The target is a YlbF family regulator from Campylobacterales.

Target sequence: MNTVEMAYECACFKKSEYEAKKAFDNQQDAYNYANVLAELMNEEFCSTHQFVSQKTEDDNFIIGVFDNPNAGSCGTGSSDSSCDSGSCGC

Starting nanobody, numbered sequentially along the chain: ELQLVESGGGLVQAGGSLTVSCAASGDLARFSLTGWSRQAPGKERELVAEINRRGRIKYADTVKGRFTISRDNAKNTLYLQMNSLKPEDTAMYYCAAYQIIDHNLYSHWGQGTQVTVSG

All structures and binding effects here are computed rather than measured.

## Mutant 1

The binder's Arg53, in CDR2, forms a salt bridge with target Glu43. What is the predicted effect on binding of changing arginine 53 to lysine?

Prediction: Neutral. Lys53 only grazes Glu43, so the bridge seems dispensable, at least while the positive charge remains. The starting design stays the running best.

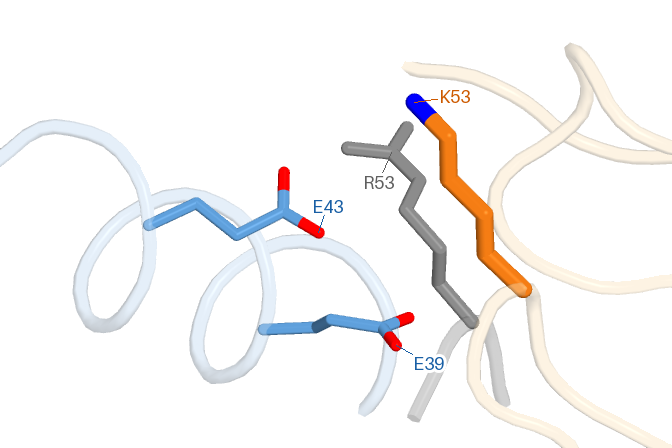
Arginine 53 to lysine near target Glu39 and Glu43, with the old side chain gray, the new one orange and target residues blue. Each close-up shows one of several predicted models, with close polar atoms joined by dashes; the discussion ignores those that don't recur across predictions.

## Mutant 2

Leu33 in CDR1 rests against target Asn35 and Val36, and Gln99 in CDR3 brushes Val36. True or false: changing leucine 33 to isoleucine and glutamine 99 to serine weakens predicted binding.

Prediction: False; modelled binding is tighter, and both replacements carry forward. Each keeps its contacts. Elsewhere, binder Glu50 gains hydrogen bonds to target Tyr31 and Asn35, and binder Lys58 to Tyr31, while framework Ser37 loses its bond to target Gln28. The binder may settle differently, through either replacement.

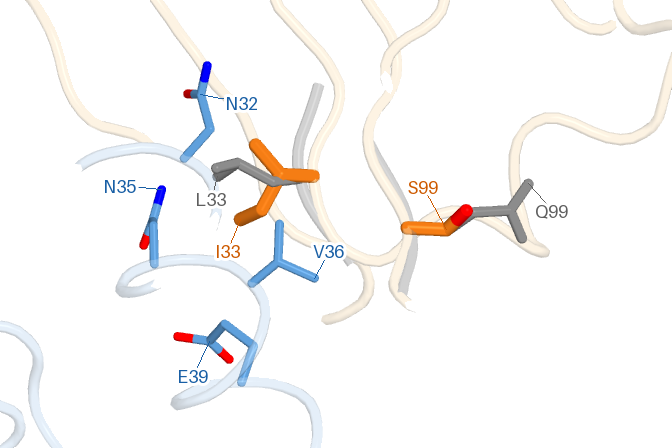
Leucine 33 to isoleucine and glutamine 99 to serine, near target Asn32, Asn35, Val36 and Glu39.

## Mutant 3

In CDR2, Glu50 hydrogen-bonds to target Tyr31 and Asn35, and Arg53 pairs with target Glu43. In CDR3, Ile100 nestles among target Tyr18, Tyr33, Val36, Leu37 and Leu40, and Asn104 grazes target Lys22. Any predicted penalty from glutamate 50 to tyrosine, arginine 53 to glutamate, isoleucine 100 to valine and asparagine 104 to serine?

Prediction: Yes, a large one. No reliable bound structure emerges, so lost hydrogen bonds, repulsion from Glu43 and thinner hydrophobic packing are only possibilities.

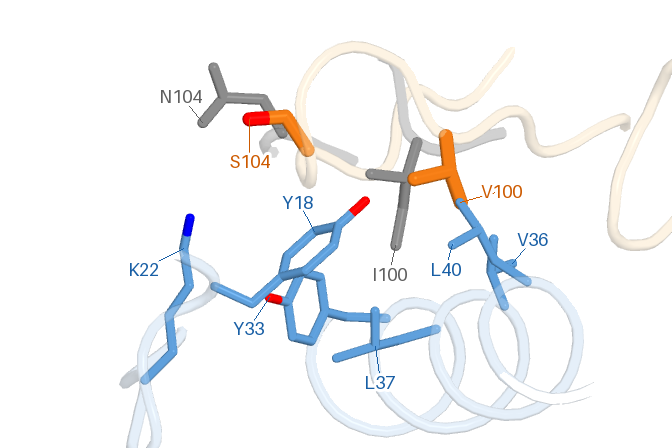
Isoleucine 100 to valine and asparagine 104 to serine, overlaid on the earlier pose near target Lys22, Tyr33, Val36 and Leu40.

## Mutant 4

Binder Ile33 lies against target Asn35 and Val36, while binder Arg53 bridges to target Glu43. How do isoleucine 33 to tyrosine and arginine 53 to threonine affect predicted binding?

Prediction: Very negatively. The binder's placement becomes uncertain. The ring may crowd the target helix, and threonine cannot form a salt bridge.

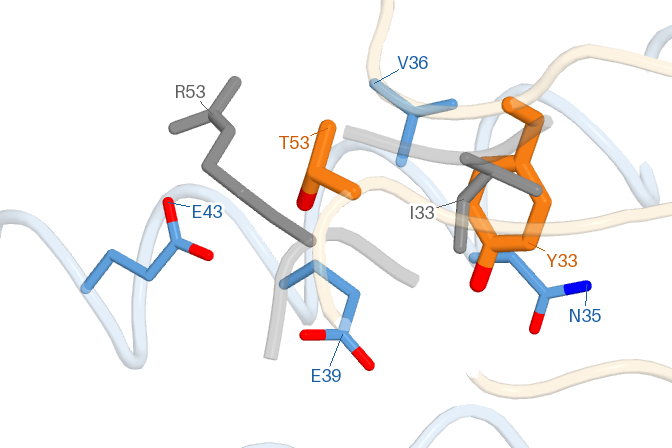
Isoleucine 33 to tyrosine and arginine 53 to threonine, near target Asn35, Val36 and Glu43.

## Mutant 5

In CDR3, Tyr98 leans on target Asn32, and Ile100 covers the hydrophobic patch around target Val36. True or false: tyrosine 98 to glutamine with isoleucine 100 to tryptophan loosens predicted binding.

Prediction: True, by a wide margin. There is no dependable model of the contacts, but tryptophan may be too bulky for the patch, and glutamine gives up an aromatic packing surface.

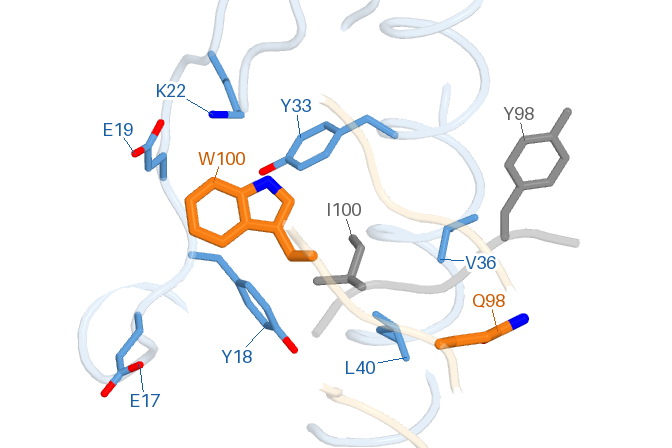
Tyrosine 98 to glutamine and isoleucine 100 to tryptophan, near target Tyr18, Tyr33, Val36 and Leu40.

## Mutant 6

Ile101 and Asp102 in CDR3 make no lasting contact with the target. Any predicted penalty from isoleucine 101 to valine and aspartate 102 to asparagine?

Prediction: None, and no bonus either, so mutant 2 remains the running best. Neither new residue engages the target, which probably explains the tolerance, although binder Arg56 gains a salt bridge to target Glu39.

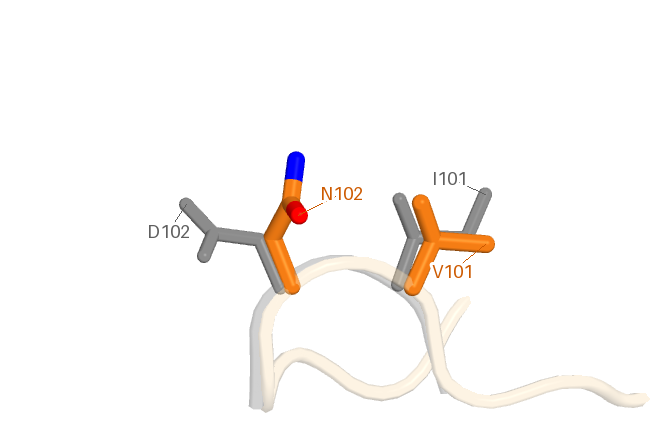
Isoleucine 101 to valine and aspartate 102 to asparagine, with no target residue close enough to draw.

## Mutant 7

Binder Arg53 pairs with target Glu43. His103 in CDR3 meets a target loop, hydrogen-bonding to the Ser16 backbone and touching Glu17 and Tyr18. What is the predicted effect of arginine 53 to lysine plus histidine 103 to arginine?

Prediction: Negative. The bound arrangement is uncertain. Since Lys53 alone is neutral in the starting design, suspicion falls on Arg103, which may fit the loop less well than a compact ring.

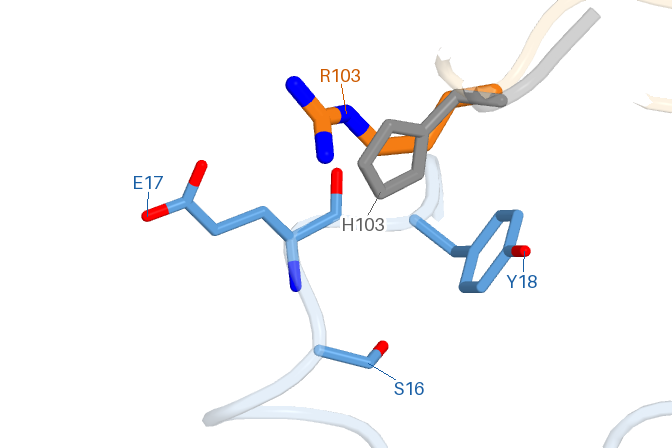
Histidine 103 to arginine beside target Ser16, Glu17 and Tyr18.

## Mutant 8

Binder Tyr98 touches target Asn32, while Ile57 in CDR2 and Ser107 in CDR3 have no steady target partner. True or false: isoleucine 57 to threonine, tyrosine 98 to phenylalanine and serine 107 to glutamine together weaken predicted binding.

Prediction: False; computed binding tightens, and this becomes the running best. Phe98 contacts target Val36 as well as Asn32, Gln107 hydrogen-bonds to target Asp29, and Thr57 stays clear. A more hydrophobic ring and glutamine's longer reach may both help.

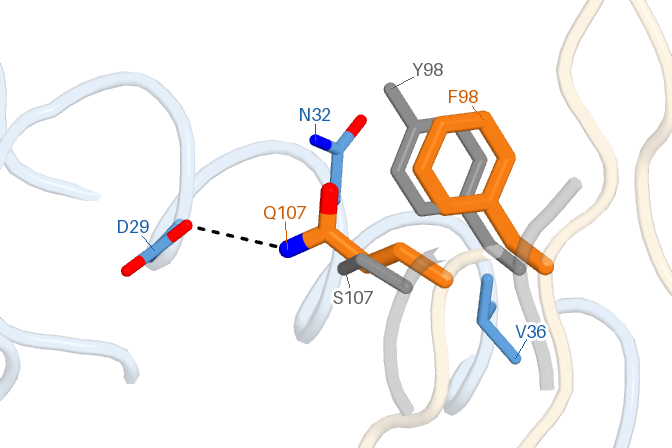
Tyrosine 98 to phenylalanine and serine 107 to glutamine, near target Asp29, Asn32 and Val36.

## Mutant 9

Lys58 in CDR2 now hydrogen-bonds to target Asn35. Does changing lysine 58 to arginine carry a predicted binding cost?

Prediction: No cost and no gain, so lysine stays. Arg58 bonds to target Tyr31 instead, apparently an even trade.

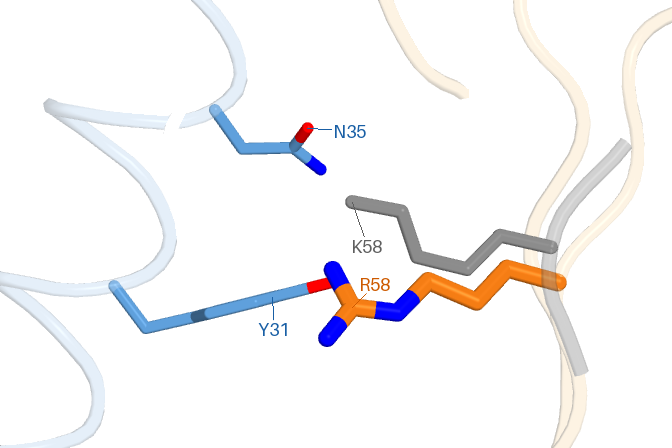
Lysine 58 to arginine beside target Tyr31 and Asn35.

## Mutant 10

In CDR1, Ser32 skims target Val36, Leu40 and Glu43, and Ile33 presses against target Asn35, Val36 and Glu39. How do serine 32 to tyrosine and isoleucine 33 to tyrosine affect predicted binding?

Prediction: Negatively. Tyr32 spreads over target Val36, Glu39, Leu40 and Glu43 and hydrogen-bonds to Glu44. However, binder position 33 loses Glu39, and binder Phe98 and Leu105 lose Val36. The added rings may nudge CDR3 off the helix.

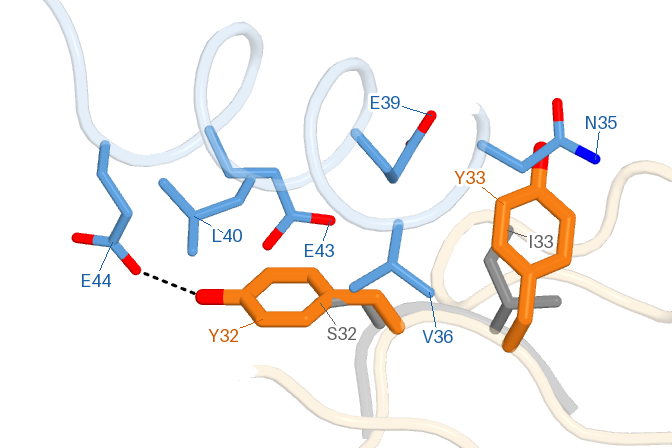
Serine 32 to tyrosine and isoleucine 33 to tyrosine, near target Val36, Glu39, Leu40 and Glu44.

## Mutant 11

Binder Glu50 sits against target Tyr31, hydrogen-bonding to it and to Asn35. True or false: the glutamate 50 to arginine mutant is expected to bind less tightly than the running best.

Prediction: True, far less tightly. Arg50 still bonds to Asn35 but loses Tyr31, and binder Ile100 loses target Tyr18. New contacts from binder Ser32 to target Leu40 and binder Arg54 to target Glu43 do not compensate. Glutamate can accept a hydrogen bond from the tyrosine hydroxyl, a role that the longer, positive arginine probably cannot fill.

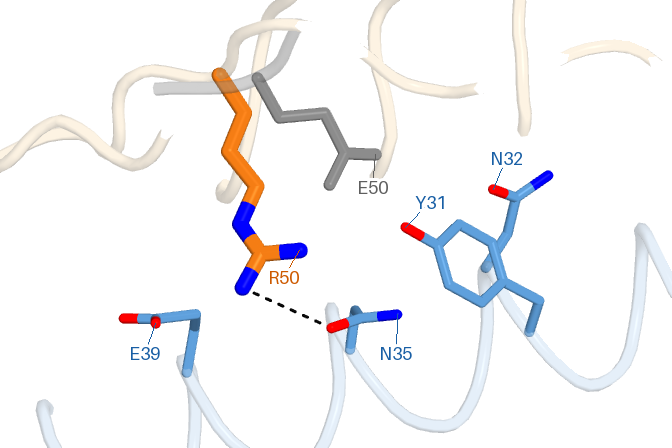
Glutamate 50 to arginine near target Tyr31, Asn32, Asn35 and Glu39.

## Mutant 12

Binder Ser32 skims the target helix, and Arg54 in CDR2 grazes target Asn42 and Glu43. Binder Phe98 and Leu105 share target Asn32 and Val36, with Leu105 also touching target Tyr33. Any predicted penalty from serine 32 to arginine, arginine 54 to asparagine, phenylalanine 98 to tryptophan and leucine 105 to histidine?

Prediction: Yes, a heavy one. Asn54 loses touch with the target and His105 loses Val36. Yet Trp98 keeps its partners, Arg32 forms salt bridges with target Glu43 and Glu44, and binder Gln107 adds a hydrogen bond to Asn32. The contacts do not explain so large a drop.

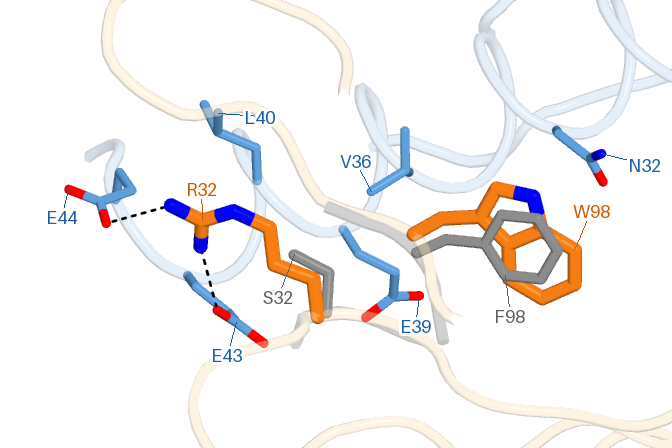
Serine 32 to arginine and phenylalanine 98 to tryptophan, near target Asn32, Val36, Glu43 and Glu44.

## Mutant 13

Phe31 in CDR1 has no steady target contact, and binder Ser99 just brushes target Val36. What is the predicted effect of phenylalanine 31 to tyrosine and serine 99 to alanine?

Prediction: Neutral, and neither is kept. Their contacts are unchanged, as suits conservative replacements at the interface's edge.

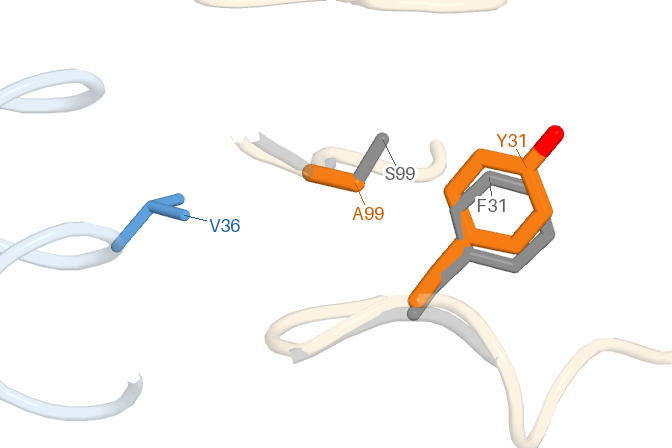
Phenylalanine 31 to tyrosine and serine 99 to alanine, with target Val36.

## Mutant 14

Binder Ile33 and Phe98 both meet the helix around target Val36, binder Arg54 grazes target Asn42 and Glu43, and binder Gln107 bonds to target Asp29. True or false: isoleucine 33 to arginine, arginine 54 to asparagine, phenylalanine 98 to serine and glutamine 107 to serine together weaken predicted binding.

Prediction: True, severely. The complex cannot be modelled with confidence. Removing hydrophobic cover from Val36 is a plausible cause, though no replacement is tested separately.

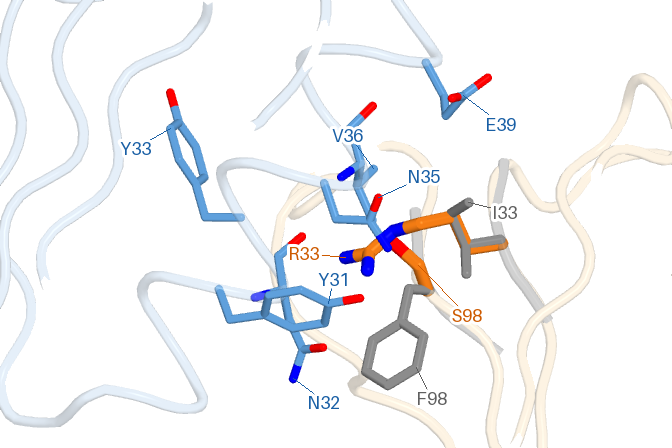
Isoleucine 33 to arginine and phenylalanine 98 to serine, overlaid on the earlier pose near target Asn32, Asn35, Val36 and Glu39.

## Mutant 15

Around target Val36, binder Ser32 makes glancing contact, while binder Phe98 and Ile100 pack closely. Any predicted penalty from serine 32 to phenylalanine, phenylalanine 98 to tyrosine and isoleucine 100 to tyrosine?

Prediction: Yes, a steep one, with no trustworthy bound structure. Earlier designs accommodate Tyr98, so bulk at binder position 32 or 100 is the likelier problem.

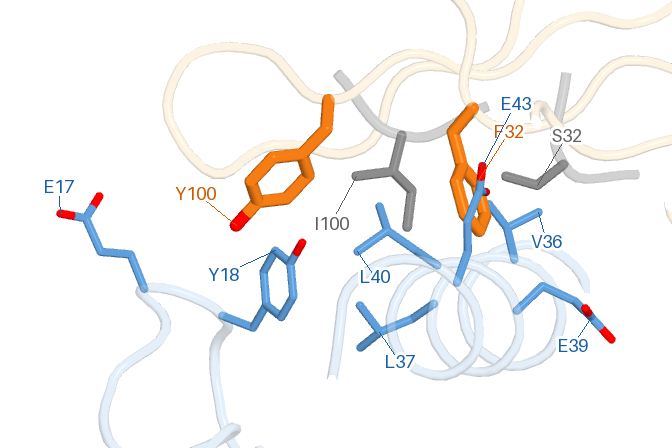
Serine 32 to phenylalanine and isoleucine 100 to tyrosine, near target Tyr18, Val36, Leu37 and Leu40.

## Mutant 16

Binder Ser32 skims the helix, and Ile33 beside it contacts target Asn35, Val36 and Glu39. In CDR2, Asn52 hydrogen-bonds to Glu39 and Arg53 pairs with target Glu43. What is the predicted effect of serine 32 to glycine, isoleucine 33 to leucine, asparagine 52 to threonine and arginine 53 to lysine?

Prediction: Strongly negative. Gly32 loses contact, Leu33 keeps only Val36, Thr52 loses the hydrogen bond and Lys53 the salt bridge. Binder Gln107 also releases target Asp29. Modest losses seem to add up.

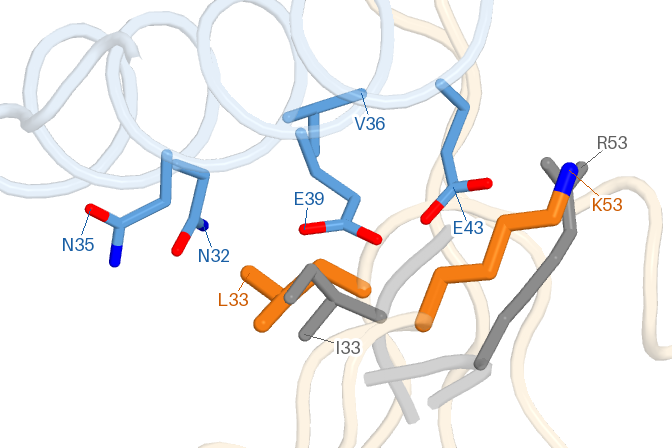
Isoleucine 33 to leucine and arginine 53 to lysine, near target Asn35, Val36, Glu39 and Glu43.

## Mutant 17

Binder Ser32 lightly touches target Val36, Leu40 and Glu43. True or false: serine 32 to proline loosens predicted binding.

Prediction: False; modelled binding is tighter, making this the running best. Pro32 sits against target Val36, Glu39 and Leu40. In CDR3, His103 moves its hydrogen bond to the target Glu17 backbone, Leu105 trades target Val36 for Asp29, and Ile100 loses target Tyr18. Proline probably adds compact nonpolar surface and may stiffen CDR1.

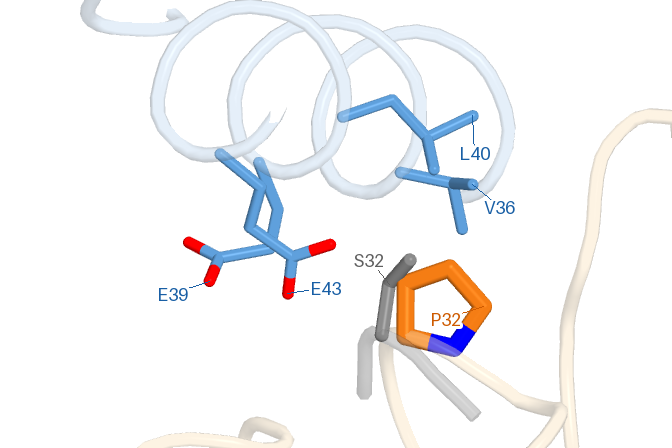
Serine 32 to proline beside target Val36, Glu39, Leu40 and Glu43.

## Mutant 18

Binder Asn104 grazes target Lys22, while Ala29 and Phe31 in CDR1 and Tyr106 in CDR3 lack steady target contacts. Any predicted penalty from alanine 29 to leucine, phenylalanine 31 to tyrosine, asparagine 104 to glutamate and tyrosine 106 to serine?

Prediction: None; it is a bonus, and all four are kept. Glu104 forms a salt bridge with Lys22, which loses its hydrogen bond to the binder's His103 backbone. The other three remain out of contact, so the charge pair is a likely contributor, though it is not tested alone.

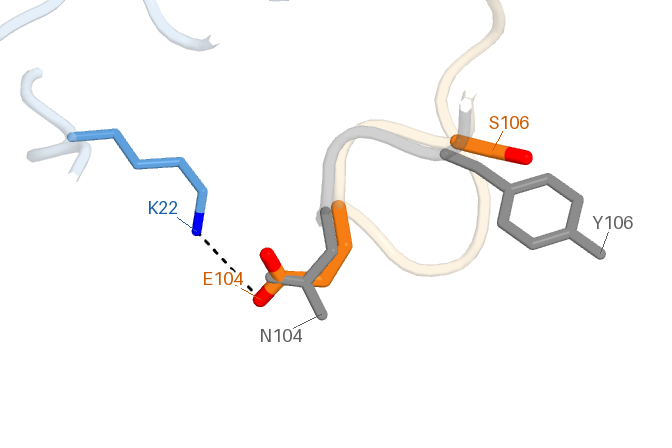
Asparagine 104 to glutamate and tyrosine 106 to serine, with target Lys22.

## What the predictions favor

Mutant 18 is the overall best, predicted to bind far better than the starting design. It combines the replacements of mutants 2, 8, 17 and 18.

Final sequence: ELQLVESGGGLVQAGGSLTVSCAASGDLLRYPITGWSRQAPGKERELVAEINRRGRTKYADTVKGRFTISRDNAKNTLYLQMNSLKPEDTAMYYCAAFSIIDHELSQHWGQGTQVTVSG

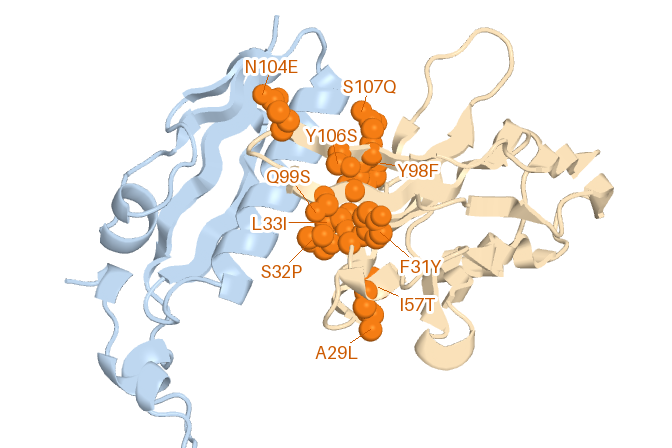
The final complex, with the target pale blue, the binder pale orange and side chains that differ from the start as orange spheres.

The predictions favor closely fitted nonpolar side chains along the target helix from Asn32 to Leu40: compact Pro32, branched Ile33, Ile100 and Leu105, and aromatic Phe98.

Around this core they favor matched polar partners. Binder Glu50 accepts hydrogen bonds from target Tyr31 and Asn35, and the binder amides Asn52 and Gln107 reach target Glu39 and Asp29, respectively. Binder His103 holds the target loop at Glu17. Binder Arg53, Arg54 and Glu104 meet opposite charges at target Glu43, Glu39 and Lys22. Either lysine or arginine serves at binder positions 53 and 58 when changed alone.

The predictions argue most directly against arginine at binder position 50. Combined replacements also caution against large rings at 33 or 100, arginine at 103, small or flexible polar residues at 98, and trimming several contacts at once. Extra contacts from a bulky residue at 32 do not guarantee better predicted binding.